The target was 2-C-methyl-D-erythritol 4-phosphate cytidylyltransferase (IspD) from Wigglesworthia glossinidia brevipalpis.

Target sequence: MINHPEIIVIFPAAGIGKRMGYKYPKQYIKIKNKTILEHSISLFIDKIYVKKILIAINKKDYWFNKLSILKNKKINIVIGGKSRTESVISALKFVSKVDWVLVHDAVRPCLHKNDLNKLLKVINISPFGAILAAPIYDTVKKSYGNFISHTIKRNKLWRALTPQLFNLKILINCLKIITSKGEIITDESSALEKCGYKLNLVHGRSDNIKITYPEDLNFANFFINNIKE

Starting antibody Fv, with the heavy chain (HC) and light chain (LC) each numbered sequentially: VH: QVQLVQSGAEVKKPGSSVKVSCKASGGTFSDYAMHWVRQAPGQGLEWIGYIIPIWGTAEYNQKFKDKATITADESTNTAYMELSSLRSEDTAVYYCAREGYESEGYLFDYWGQGTLVTVSS VL: DIQMTQSPSTLSASVGDRVTITCSASSSISDMHWYQQKPGKAPKLLIYAASSLESGVPARFSGSGSGTEFTLTISSLQPDDFATYYCQQYNSYPYTFGQGTKVEVK

The predicted pose of the binder on its target:
């Protein structure tokens, strides 16, 4: 009988990455001879407590089959949906016999081990889950059209990062409720929030960037070097 | 370069206890399982159990469940194994070993130098 | 518990000899390793997953087998290879080792 937590990790990776200007999805762009996707997965592969890794890919994904990481027995593919939420729901259909899931962006290749470890410790103190987050340093403005409406007070505001850690049964139930109401969410933690669950904030590093625009590749290249050392 | 350094040899009387330490350096400590293996004089290797330091949870070979207590201290990157109610049959070299992963399997990729525990008189 | 049984217990050999050590599992396994141990030293991983060489291990070492029968071969024994060799199953708890095979000078 195993007494430690067992975890399944979900990577929603069905997006096309139109803002990067490439003909192929941004998660397949290479940095240091590995794809961004492979860098984003790498921290989870060799952990005894990670039972399975589920990657939700696009129906028309022609690039994943070329990755050497596919040979790893922990890696499993599911077909994602048109949205992040649909892709996570598709992956959750194949999750069983664990109490905890992590959801991690396929384009966050700069995660530090210490941040992951801090997030995972929440299992000891919370039945619900937690997210990595970083403080907002810039002044935040709300707009109406092309004009400033007002400044939002930024103290106690955080940028949501991934991985995000969830109790499996609670996540499944909250996503069912949210989708039945037709609500649009941008991350999985908001589904739990809307269902009234208290999630922990775990202070993560600001260099855990999501690759969104071409200039982010230069930052990721720099940050990946610092992690590996 | 992961390195595991264990505490020094111990001589103990029957019925007493001993706590062996294993300090890790050169890599992360908290997210890898640390195992303990013993080797009695002239004998083979015997697996005792392991700990995952993140949660402090230990797993034991049933043979050692009432003999050994495995713990970890993340602040010092040190794993410990305490043996209780020592008998002469507990005389052995005790190794710590870090669990690694290659291809599709787990293995012991780094070992401590061993700690001789002698139980006599 | 899965019992691992090695054969022979002791083997006398000369430099240059081909050495073969066998390991039998009491039930079918898919995950097993070979270790080398010299007196007063910790075991050292040689072969993982039955047949894959650990980094830095000389090519004269090879492993084969599946199911319940596994073999470690040293194609041309060198002076550094006189040691005790252990097989280990990593298939299920409790992890178990063979009793060892001592390779000694003839």
């Amino acid at each position: 009988m195993i007494n430690h937590p067992e975890i399944i990790v979900i990577f929603p990776a069905a997006g096309i990455g139109k803002r990067m200007g490439y003909k192929y999805p941004k998660q397949y762009i290479k940095i240091k001879n590995k794809t961004i996707l492979e860098h984003s997965i790498s921290l989870f592969i060799d952990k005894i407590y990670v039972k399975k890794i589920l990657i939700a890919i696009n129906k028309k994904d022609y690039w994943f089959n070329k990755l050497s990481i596919l040979k790893n027995k922990k890696i499993n593919i599911v077909i994602g949906g048109k949205s992040r939420t649909e892709s996570v729901i598709s992956a959750l259909k194949f999750v069983s016999k664990v109490d905890w899931v992590l959801v991690h962006d396929a384009v966050r290749p700069c995660l530090h081990k210490n941040d992951l470890n801090k997030l995972l410790k929440v299992i000891n103190i919370s039945p619900f889950g937690a997210i990595l987050a970083a403080p907002i340093y810039d002044t935040v403005k709300k707009s109406y059209g092309n004009f400033i409406s007002h400044t939002i007070k930024r103290n106690k505001l955080w940028r949501a990062l991934t991985p995000q850690l969830f109790n499996l049964k609670i996540l499944i139930n909250c996503l069912k409720i949210i989708t039945s109401k037709g609500e649009i969410i941008t991350d999985e933690s908001s589904a739990l929030e809307k269902c009234g669950y208290k999630l922990n904030l775990v202070h993560g590093r600001s260099d855990n960037i999501k690759i969104t625009y071409p200039e982010d590749l230069n930052f990721a290249n720099f940050f990946i070097n610092n992690i590996k050392e | 370069q992961v390195q595991l350094v264990q505490s020094g040899a111990e001589v103990k009387k029957p019925g007493s206890s001993v706590k062996v330490s294993c300090k890790a350096s050169g890599g992360t400590f908290s997210d890898y399982a640390m195992h303990w293996v013993r080797q009695a004089p002239g004998q083979g290797l015997e697996w005792i159990g392991y700990i995952i330091p993140i949660w402090g949870t230990a797993e034991y070979n049933q043979k050692f469940k009432d003999k050994a207590t495995i713990t970890a201290d993340e602040s010092t990157n040190t794993a410990y194994m305490e043996l209780s109610s020592l008998r002469s049959e507990d005389t052995a070299v005790y190794y710590c070993a870090r669990e690694g992963y290659e291809s599709e399997g787990y293995l012991f990729d780094y070992w401590g130098q061993g700690t001789l525990v002698t139980v006599s008189s | 518990d899965i019992q691992m049984t090695q054969s022979p217990s002791t083997l006398s050999a000369s430099v240059g000899d081909r050495v073969t050590i066998t390991c039998s599992a009491s039930s079918s396994i898919s995950d097993m390793h070979w270790y080398q141990q010299k007196p007063g030293k910790a075991p050292k991983l040689l072969i993982y997953a039955a047949s894959s060489l650990e980094s830095g291990v000389p090519a004269r070492f090879s492993g084969s087998g599946s199911g319940t029968e596994f073999t470690l071969t040293i194609s041309s024994l060198q002076p550094d290879d006189f040691a005790t060799y252990y097989c280990q199953q990593y298939n299920s708890y409790p992890y178990t080792f063979g009793q060892g095979t001592k390779v000694e000078v003839k």

All structures and changes in binding were predicted by computation, and none was measured in the laboratory.

The first candidate carried HC I54W+E59H, and its predicted binding was severely compromised. In the starting design, HC Ile54 in CDR-H2 lay against target Tyr49, Asn117, Leu120 and Lys121, while HC Glu59 touched target Ile2 and Asn3 and hydrogen-bonded to the backbone of Asn3 and His4. The mutant could not be placed reliably on the target. Tryptophan may have been too bulky, or histidine a poor substitute for a carboxylate, but the effects could not be separated. The starting sequence remained the working design.

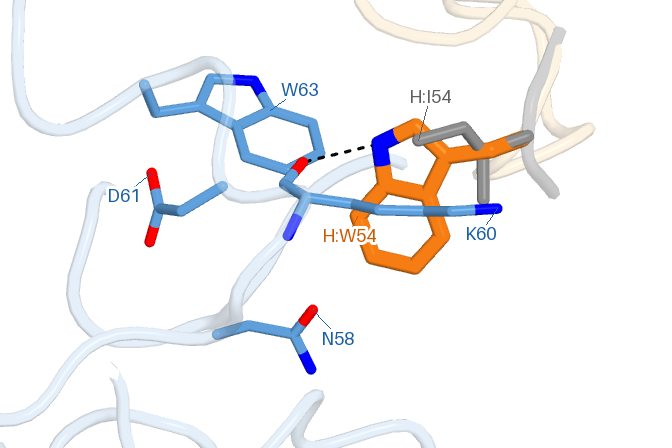
HC I54W near target Asn58, Lys60, Asp61 and Trp63, with the old binder laid onto the new pose, the old side chain in gray, the new one in orange and target residues in blue. In every panel, a dashed line is a polar contact in that particular model; the discussion ignores those that don't recur across predictions.

Introducing HC W55F+G105D slightly decreased the computed affinity. HC Trp55 in CDR-H2 had covered target Pro5, Ile7, Tyr49, Leu120 and Ile123 and hydrogen-bonded to the Leu120 backbone, whereas HC Gly105 in CDR-H3 had no stable partner. The new pose was too uncertain to explain the small loss, and the candidate was set aside.

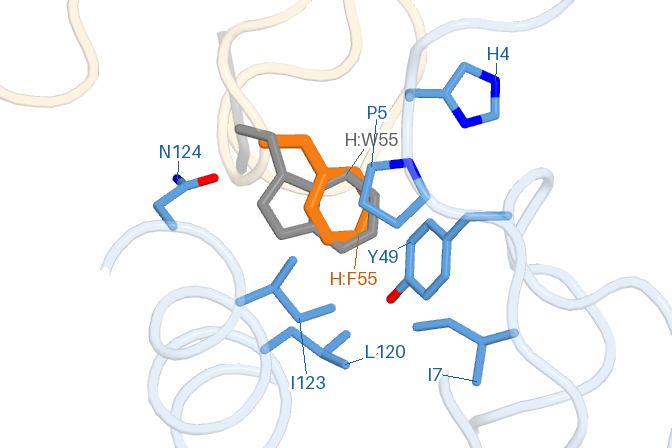
HC W55F with target His4, Pro5, Ile7, Tyr49, Leu120, Ile123 and Asn124.

The HC W55F+E99L change seemed to help modelled binding. The smaller HC Phe55 retained only target Pro5 and Tyr49, and HC Leu99 in CDR-H3 rested on target Ile48, as the glutamate had. New hydrogen bonds joined the HC Ala58 backbone to target Asn3 and HC Tyr101 to target Asn72. Removing a charge beside a hydrophobic isoleucine plausibly contributed, although neither mutation was tested alone. This candidate became the working design.

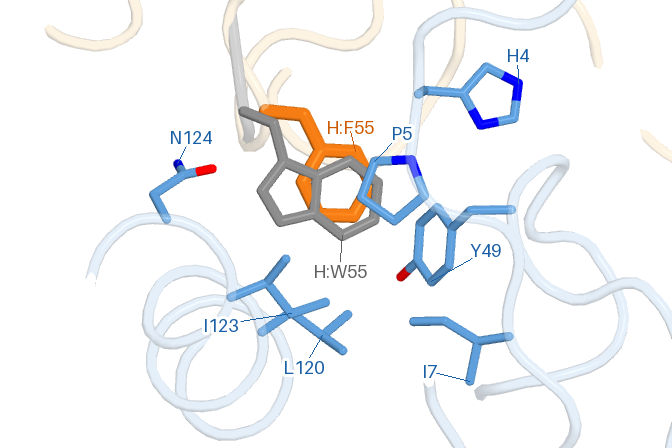
HC W55F beside target residues including Pro5, Ile7, Tyr49, Leu120 and Ile123.

With HC I54L+E104S, binding was expected to be compromised. HC Leu54 met the same target residues as isoleucine. HC Glu104 in CDR-H3 had only grazed target Lys73, and the serine hydrogen-bonded to that lysine through its own backbone. HC Phe55 gained contacts with target Leu120 and Asn124, but HC Ala58 and Glu59 lost their hydrogen bonds to target Asn3, and Glu59 left target Ile2. A looser hold on the target's N-terminus may have outweighed the gains, and the pair was not kept.

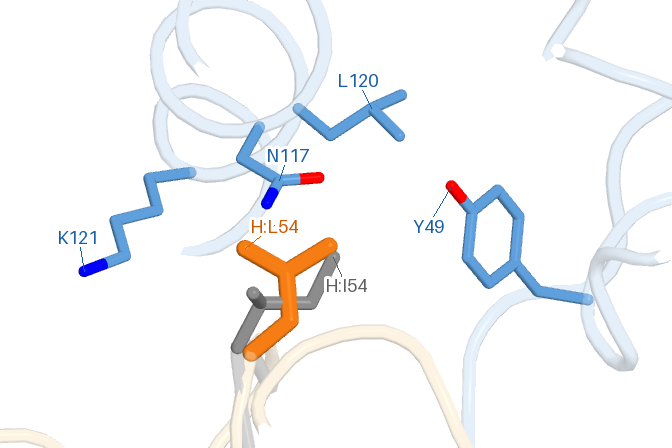
HC I54L with target Tyr49, Asn117, Leu120 and Lys121.

Introducing HC G105T left the predicted affinity essentially unchanged. Neither glycine nor threonine engaged the target steadily from this CDR-H3 position. Shifts elsewhere appeared to cancel: HC Tyr32, for example, exchanged a hydrogen bond to target Asp46 for one to Glu229. The working design stayed as it was.

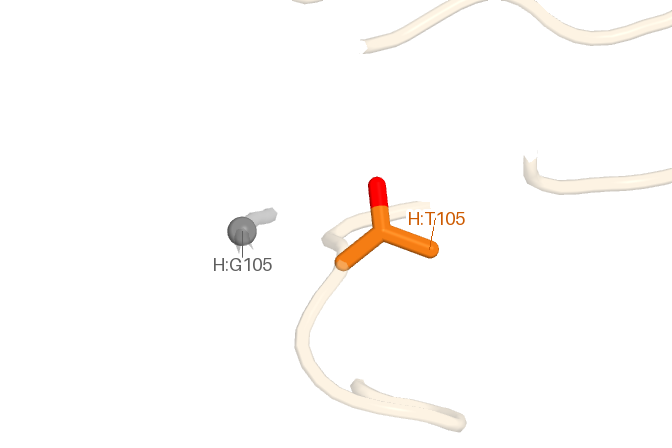
HC G105T, with no target residue near enough to be drawn.

The HC E104S+G105E change appeared to strengthen computed binding. HC Ser104 replaced the glutamate's glancing contact by settling against target Lys73 and hydrogen-bonding to its backbone. HC Glu105 formed a salt bridge with the same lysine, where glycine had offered no contact. The negative charge thus seemed better placed one residue further along the loop, even though hydrogen bonds from HC Ala58 to target Asn3 and from HC Tyr106 to target Lys47 were lost. Both mutations were carried forward.

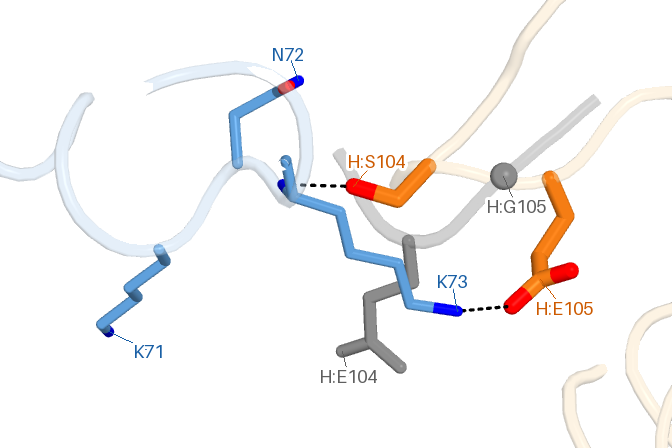
HC E104S+G105E with target Lys71, Asn72 and Lys73.

When HC T57Y+L99E+S103G was made, predicted binding weakened. HC Thr57 in CDR-H2 had only brushed target Asn3 and His4, whereas tyrosine lay against both and reached Pro5. HC Glu99 still touched target Ile48, and HC position 103 in CDR-H3 had no steady partner before or after. Returning a carboxylate to the hydrophobic surface of Ile48 may have cost more than the added contacts supplied. None of these mutations was retained.

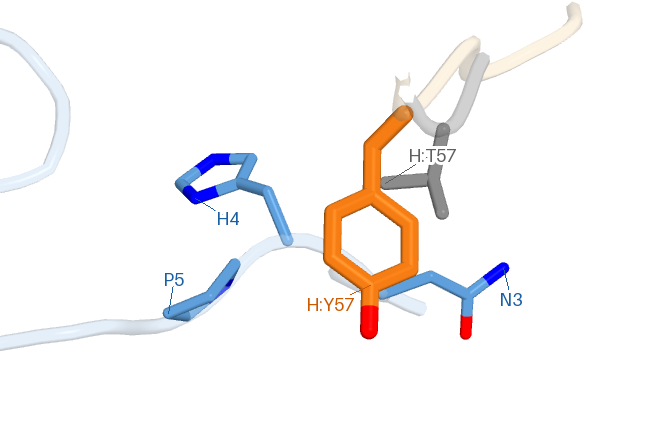
HC T57Y with target Asn3, His4 and Pro5.

Introducing HC D31Y+F55W+A58T+E59S greatly decreased the modelled affinity, and the antibody adopted a different pose. HC Asp31 in CDR-H1 had formed a salt bridge with target Lys47, but the tyrosine lay against target Gly81, Glu86, Ile89 and Ser90. HC Trp55 met target Ile89, Ile172 and Lys176, while HC Thr58 and Ser59 found no stable partners. Removing both the salt bridge and the backbone hydrogen bonds made by HC Glu59 may have unseated the binder from its original site. The candidate was discarded.

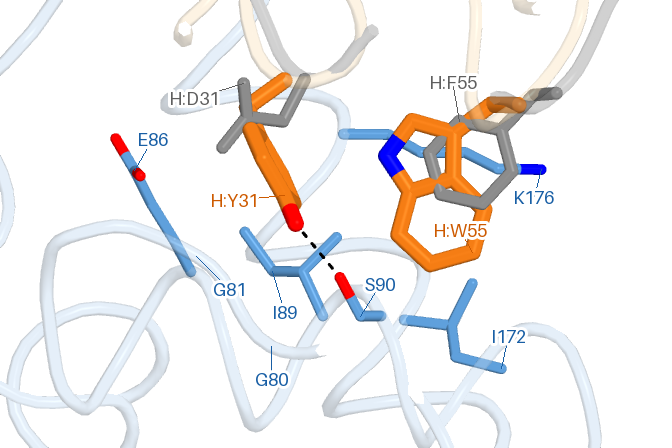
HC D31Y+F55W near target Gly81, Glu86, Ile89, Ser90, Ile172 and Lys176, with the old binder laid onto the new pose.

The HC T57I+L99Q+E102T+S103G change seemed to help in the prediction. HC Ile57 turned the threonine's marginal contact with target Asn3 and His4 into firmer packing, and HC Gln99 stayed against target Ile48 without bringing a charge. HC positions 102 and 103 made no lasting contact in either form. The larger aliphatic side chain at HC position 57 offered the most visible explanation, but its share was not isolated. All four mutations entered the working design.

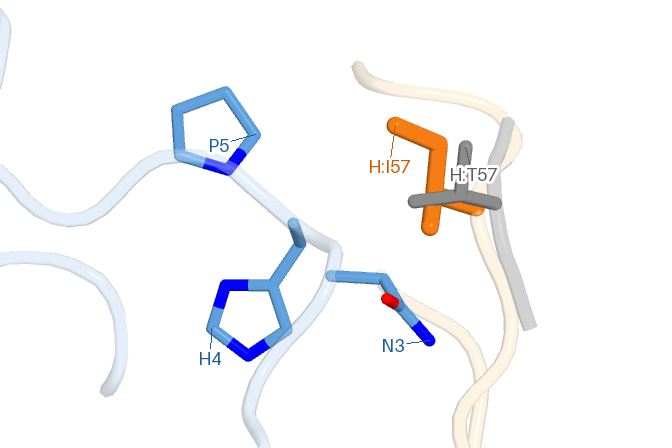
HC T57I with target Asn3, His4 and Pro5.

With HC I54L+Q99E, binding was predicted to suffer. Both side chains kept their predecessors' partners, but HC Phe55 withdrew from target Leu120, and HC Ser104 lost its packing and hydrogen bond with target Lys73. A new hydrogen bond from the HC Gly103 backbone to target Asn72 apparently did not compensate. The result again fitted a penalty for charge beside target Ile48, though the leucine could also have contributed. The pair was dropped.

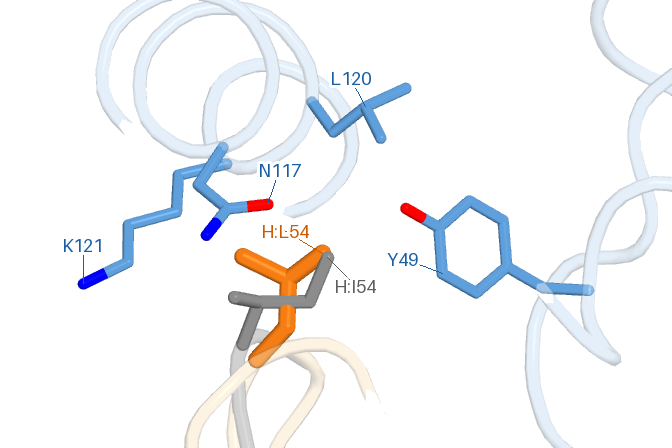
HC I54L among target Tyr49, Asn117, Leu120 and Lys121.

Introducing HC I54L+Q99R with LC Y90H sharply decreased the computed affinity. HC Leu54 kept the same neighbors, HC Arg99 lay against target Ile48, and LC position 90 in CDR-L3 had no steady contact as either residue. Packing was lost between HC Tyr32 and target Asp46, HC Ile52 and target Tyr49, and HC Phe55 and target Leu120. A long, charged arginine may have disturbed the surfaces around Ile48, suggesting that reversing the charge was no remedy. The working design was unchanged.

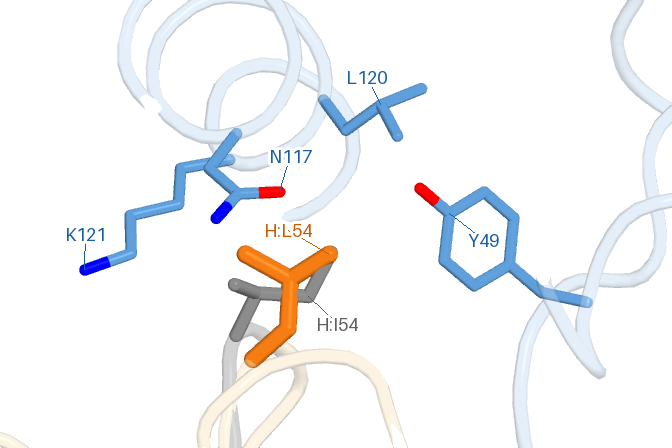
HC I54L beside target Tyr49, Asn117, Leu120 and Lys121.

The combination of HC I54L+L107Y and LC Y90H seemed to hurt predicted binding. HC Leu54 again preserved the isoleucine's contacts, and neither HC position 107 in CDR-H3 nor LC position 90 engaged the target before or after. HC Ala33 and Tyr50 gained packing against target Ile48, while HC Ser104 lost its hydrogen bond to the target Lys73 backbone. These mixed changes did not clearly explain the loss, and the candidate was not adopted.

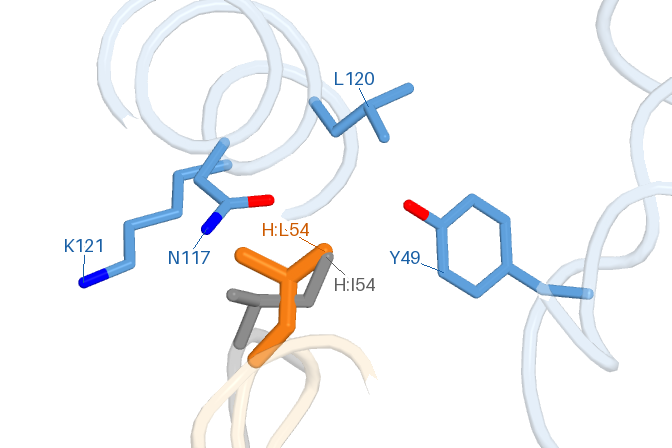
HC I54L and the surrounding target residues Tyr49, Asn117, Leu120 and Lys121.

With HC G27Y alone, binding was expected to be severely compromised. This CDR-H1 position had no stable target contact as either residue, and elsewhere HC Asp31 gained a hydrogen bond to target Asn117 and HC Phe55 reached target Ile123. The contacts therefore did not account for the result. Glycine permits backbone shapes that other residues resist, so the loop may have depended on it. HC Gly27 was retained.

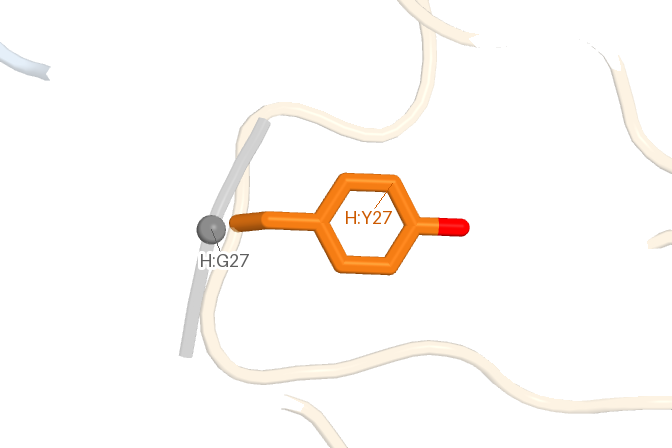
HC G27Y, with no target residue close enough to be shown.

Introducing HC I54L+G100S+T102R with LC D31N+Y90H increased the predicted affinity. HC Leu54 still met target Tyr49, Asn117, Leu120 and Lys121. The other mutated positions, in CDR-H3, CDR-L1 and CDR-L3, had no steady target contact before or after. Target Ile48 lost its contact with HC Gln99 and gained HC Ala33 and Tyr50, but those gains had also appeared in a weaker candidate, so the contacts left the improvement unexplained. Indirect effects on loop shape or charge were possible. All five mutations were carried forward.

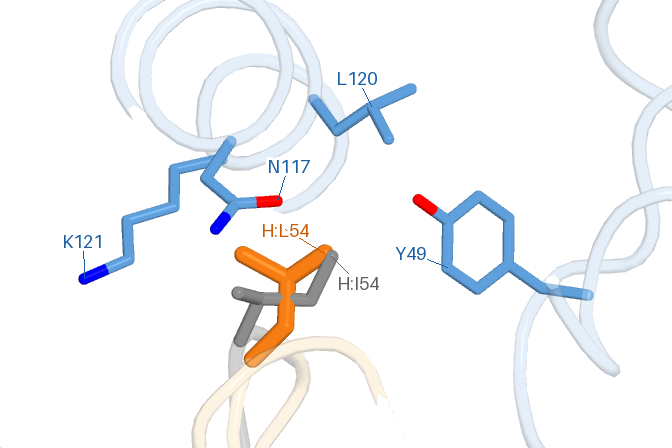
HC I54L shown with target Tyr49, Asn117, Leu120 and Lys121.

The HC E59I change seemed to hurt modelled binding slightly. HC Glu59 had lain along target Ile2, Asn3 and His4, hydrogen-bonding to the Asn3 side chain and the backbone of Asn3 and His4. Isoleucine kept the packing against Asn3 and His4 but could form none of those bonds. This single mutation suggested that the polar contacts were useful without being essential, and the glutamate was kept.

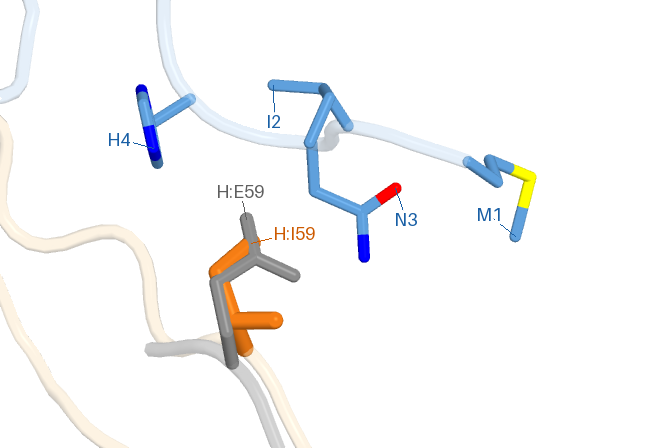
HC E59I with target Met1, Ile2, Asn3 and His4.

When HC E105T was combined with LC S30D+N31D, computed binding was practically untouched. HC Thr105 gave up the salt bridge with target Lys73, while LC Asp30 in CDR-L1 formed one where serine had only skimmed the lysine. LC Asp31 came marginally within reach of it as well. Target Lys73 thus appeared to accept an acidic partner from either chain. The exchange was not adopted.

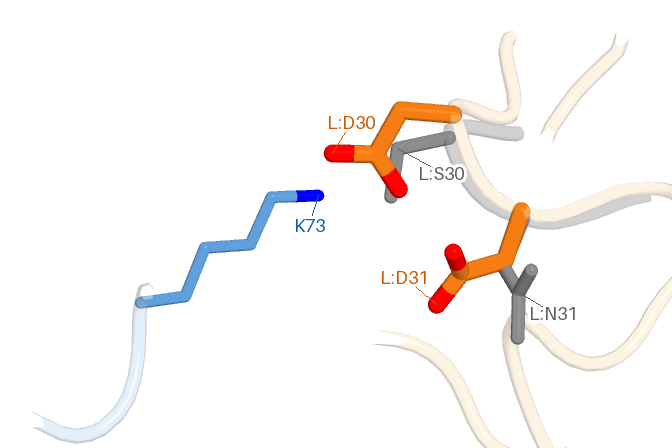
LC S30D+N31D with target Lys73.

Introducing HC S30Y left the expected affinity about the same. HC Ser30 in CDR-H1 had scarcely reached target Asn117, whereas tyrosine rested on it and hydrogen-bonded to target Lys121. However, the framework residue HC Glu74 lost its salt bridge with Lys121, and HC Tyr32 lost a hydrogen bond to target Lys113. The new interactions probably just replaced existing ones, and the serine stayed.

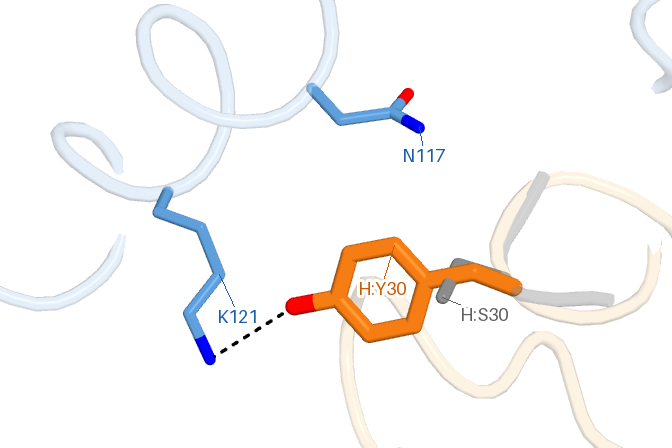
HC S30Y with target Asn117 and Lys121.

The best design overall was the working design established by HC I54L+G100S+T102R with LC D31N+Y90H. Relative to the start, it carried HC I54L+W55F+T57I+E99Q+G100S+E102R+S103G+E104S+G105E and LC D31N+Y90H. Its predicted binding was far better, and its interface was modelled with confidence.

Final sequence: VH: QVQLVQSGAEVKKPGSSVKVSCKASGGTFSDYAMHWVRQAPGQGLEWIGYIIPLFGIAEYNQKFKDKATITADESTNTAYMELSSLRSEDTAVYYCARQSYRGSEYLFDYWGQGTLVTVSS VL: DIQMTQSPSTLSASVGDRVTITCSASSSISNMHWYQQKPGKAPKLLIYAASSLESGVPARFSGSGSGTEFTLTISSLQPDDFATYYCQQHNSYPYTFGQGTKVEVK

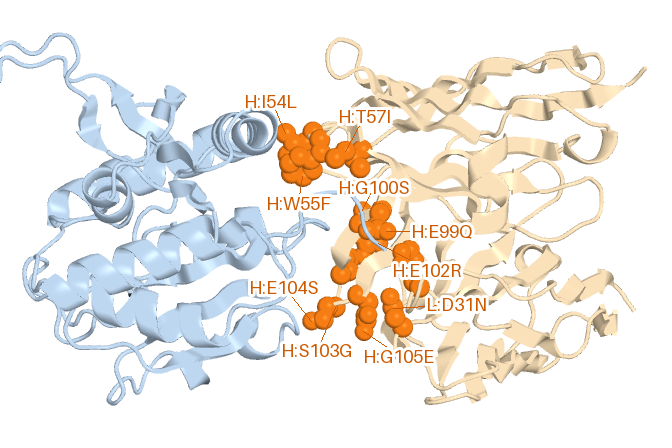
The whole final complex, with the target in pale blue, the binder in pale orange and side chains that differ from the start as orange spheres.

Taken together, the predictions favored a heavy-chain surface of aliphatic and aromatic residues over target Ile48, Tyr49 and Leu120. HC Ala33, Tyr50, Ile52 and Tyr106 surrounded Ile48, and HC Leu54 and Phe55 covered Tyr49 and Leu120. Leucine was never shown to surpass isoleucine at HC position 54, having appeared in four weaker candidates and one stronger. Along the target's N-terminus, the favored arrangement combined packing from HC Ile57 and LC Tyr93 with hydrogen bonds from HC Glu59 and Tyr50.

Around this core, the predictions favored acidic partners for the target's lysines: HC Asp31 for Lys47, HC Glu74 for Lys121, and either HC Glu105 or LC Asp30 for Lys73, whose backbone was held by the small, polar HC Ser104. HC Thr28, Tyr32 and Tyr101 added hydrogen bonds to target Lys113, Asp46 and Asn72, respectively. The clearest thing to avoid was tyrosine in place of HC Gly27. On the less direct evidence of combined mutations, the predictions also disfavored a charge of either sign at HC position 99, tryptophan at HC position 54, and removing the carboxylates of HC Asp31 and Glu59 together.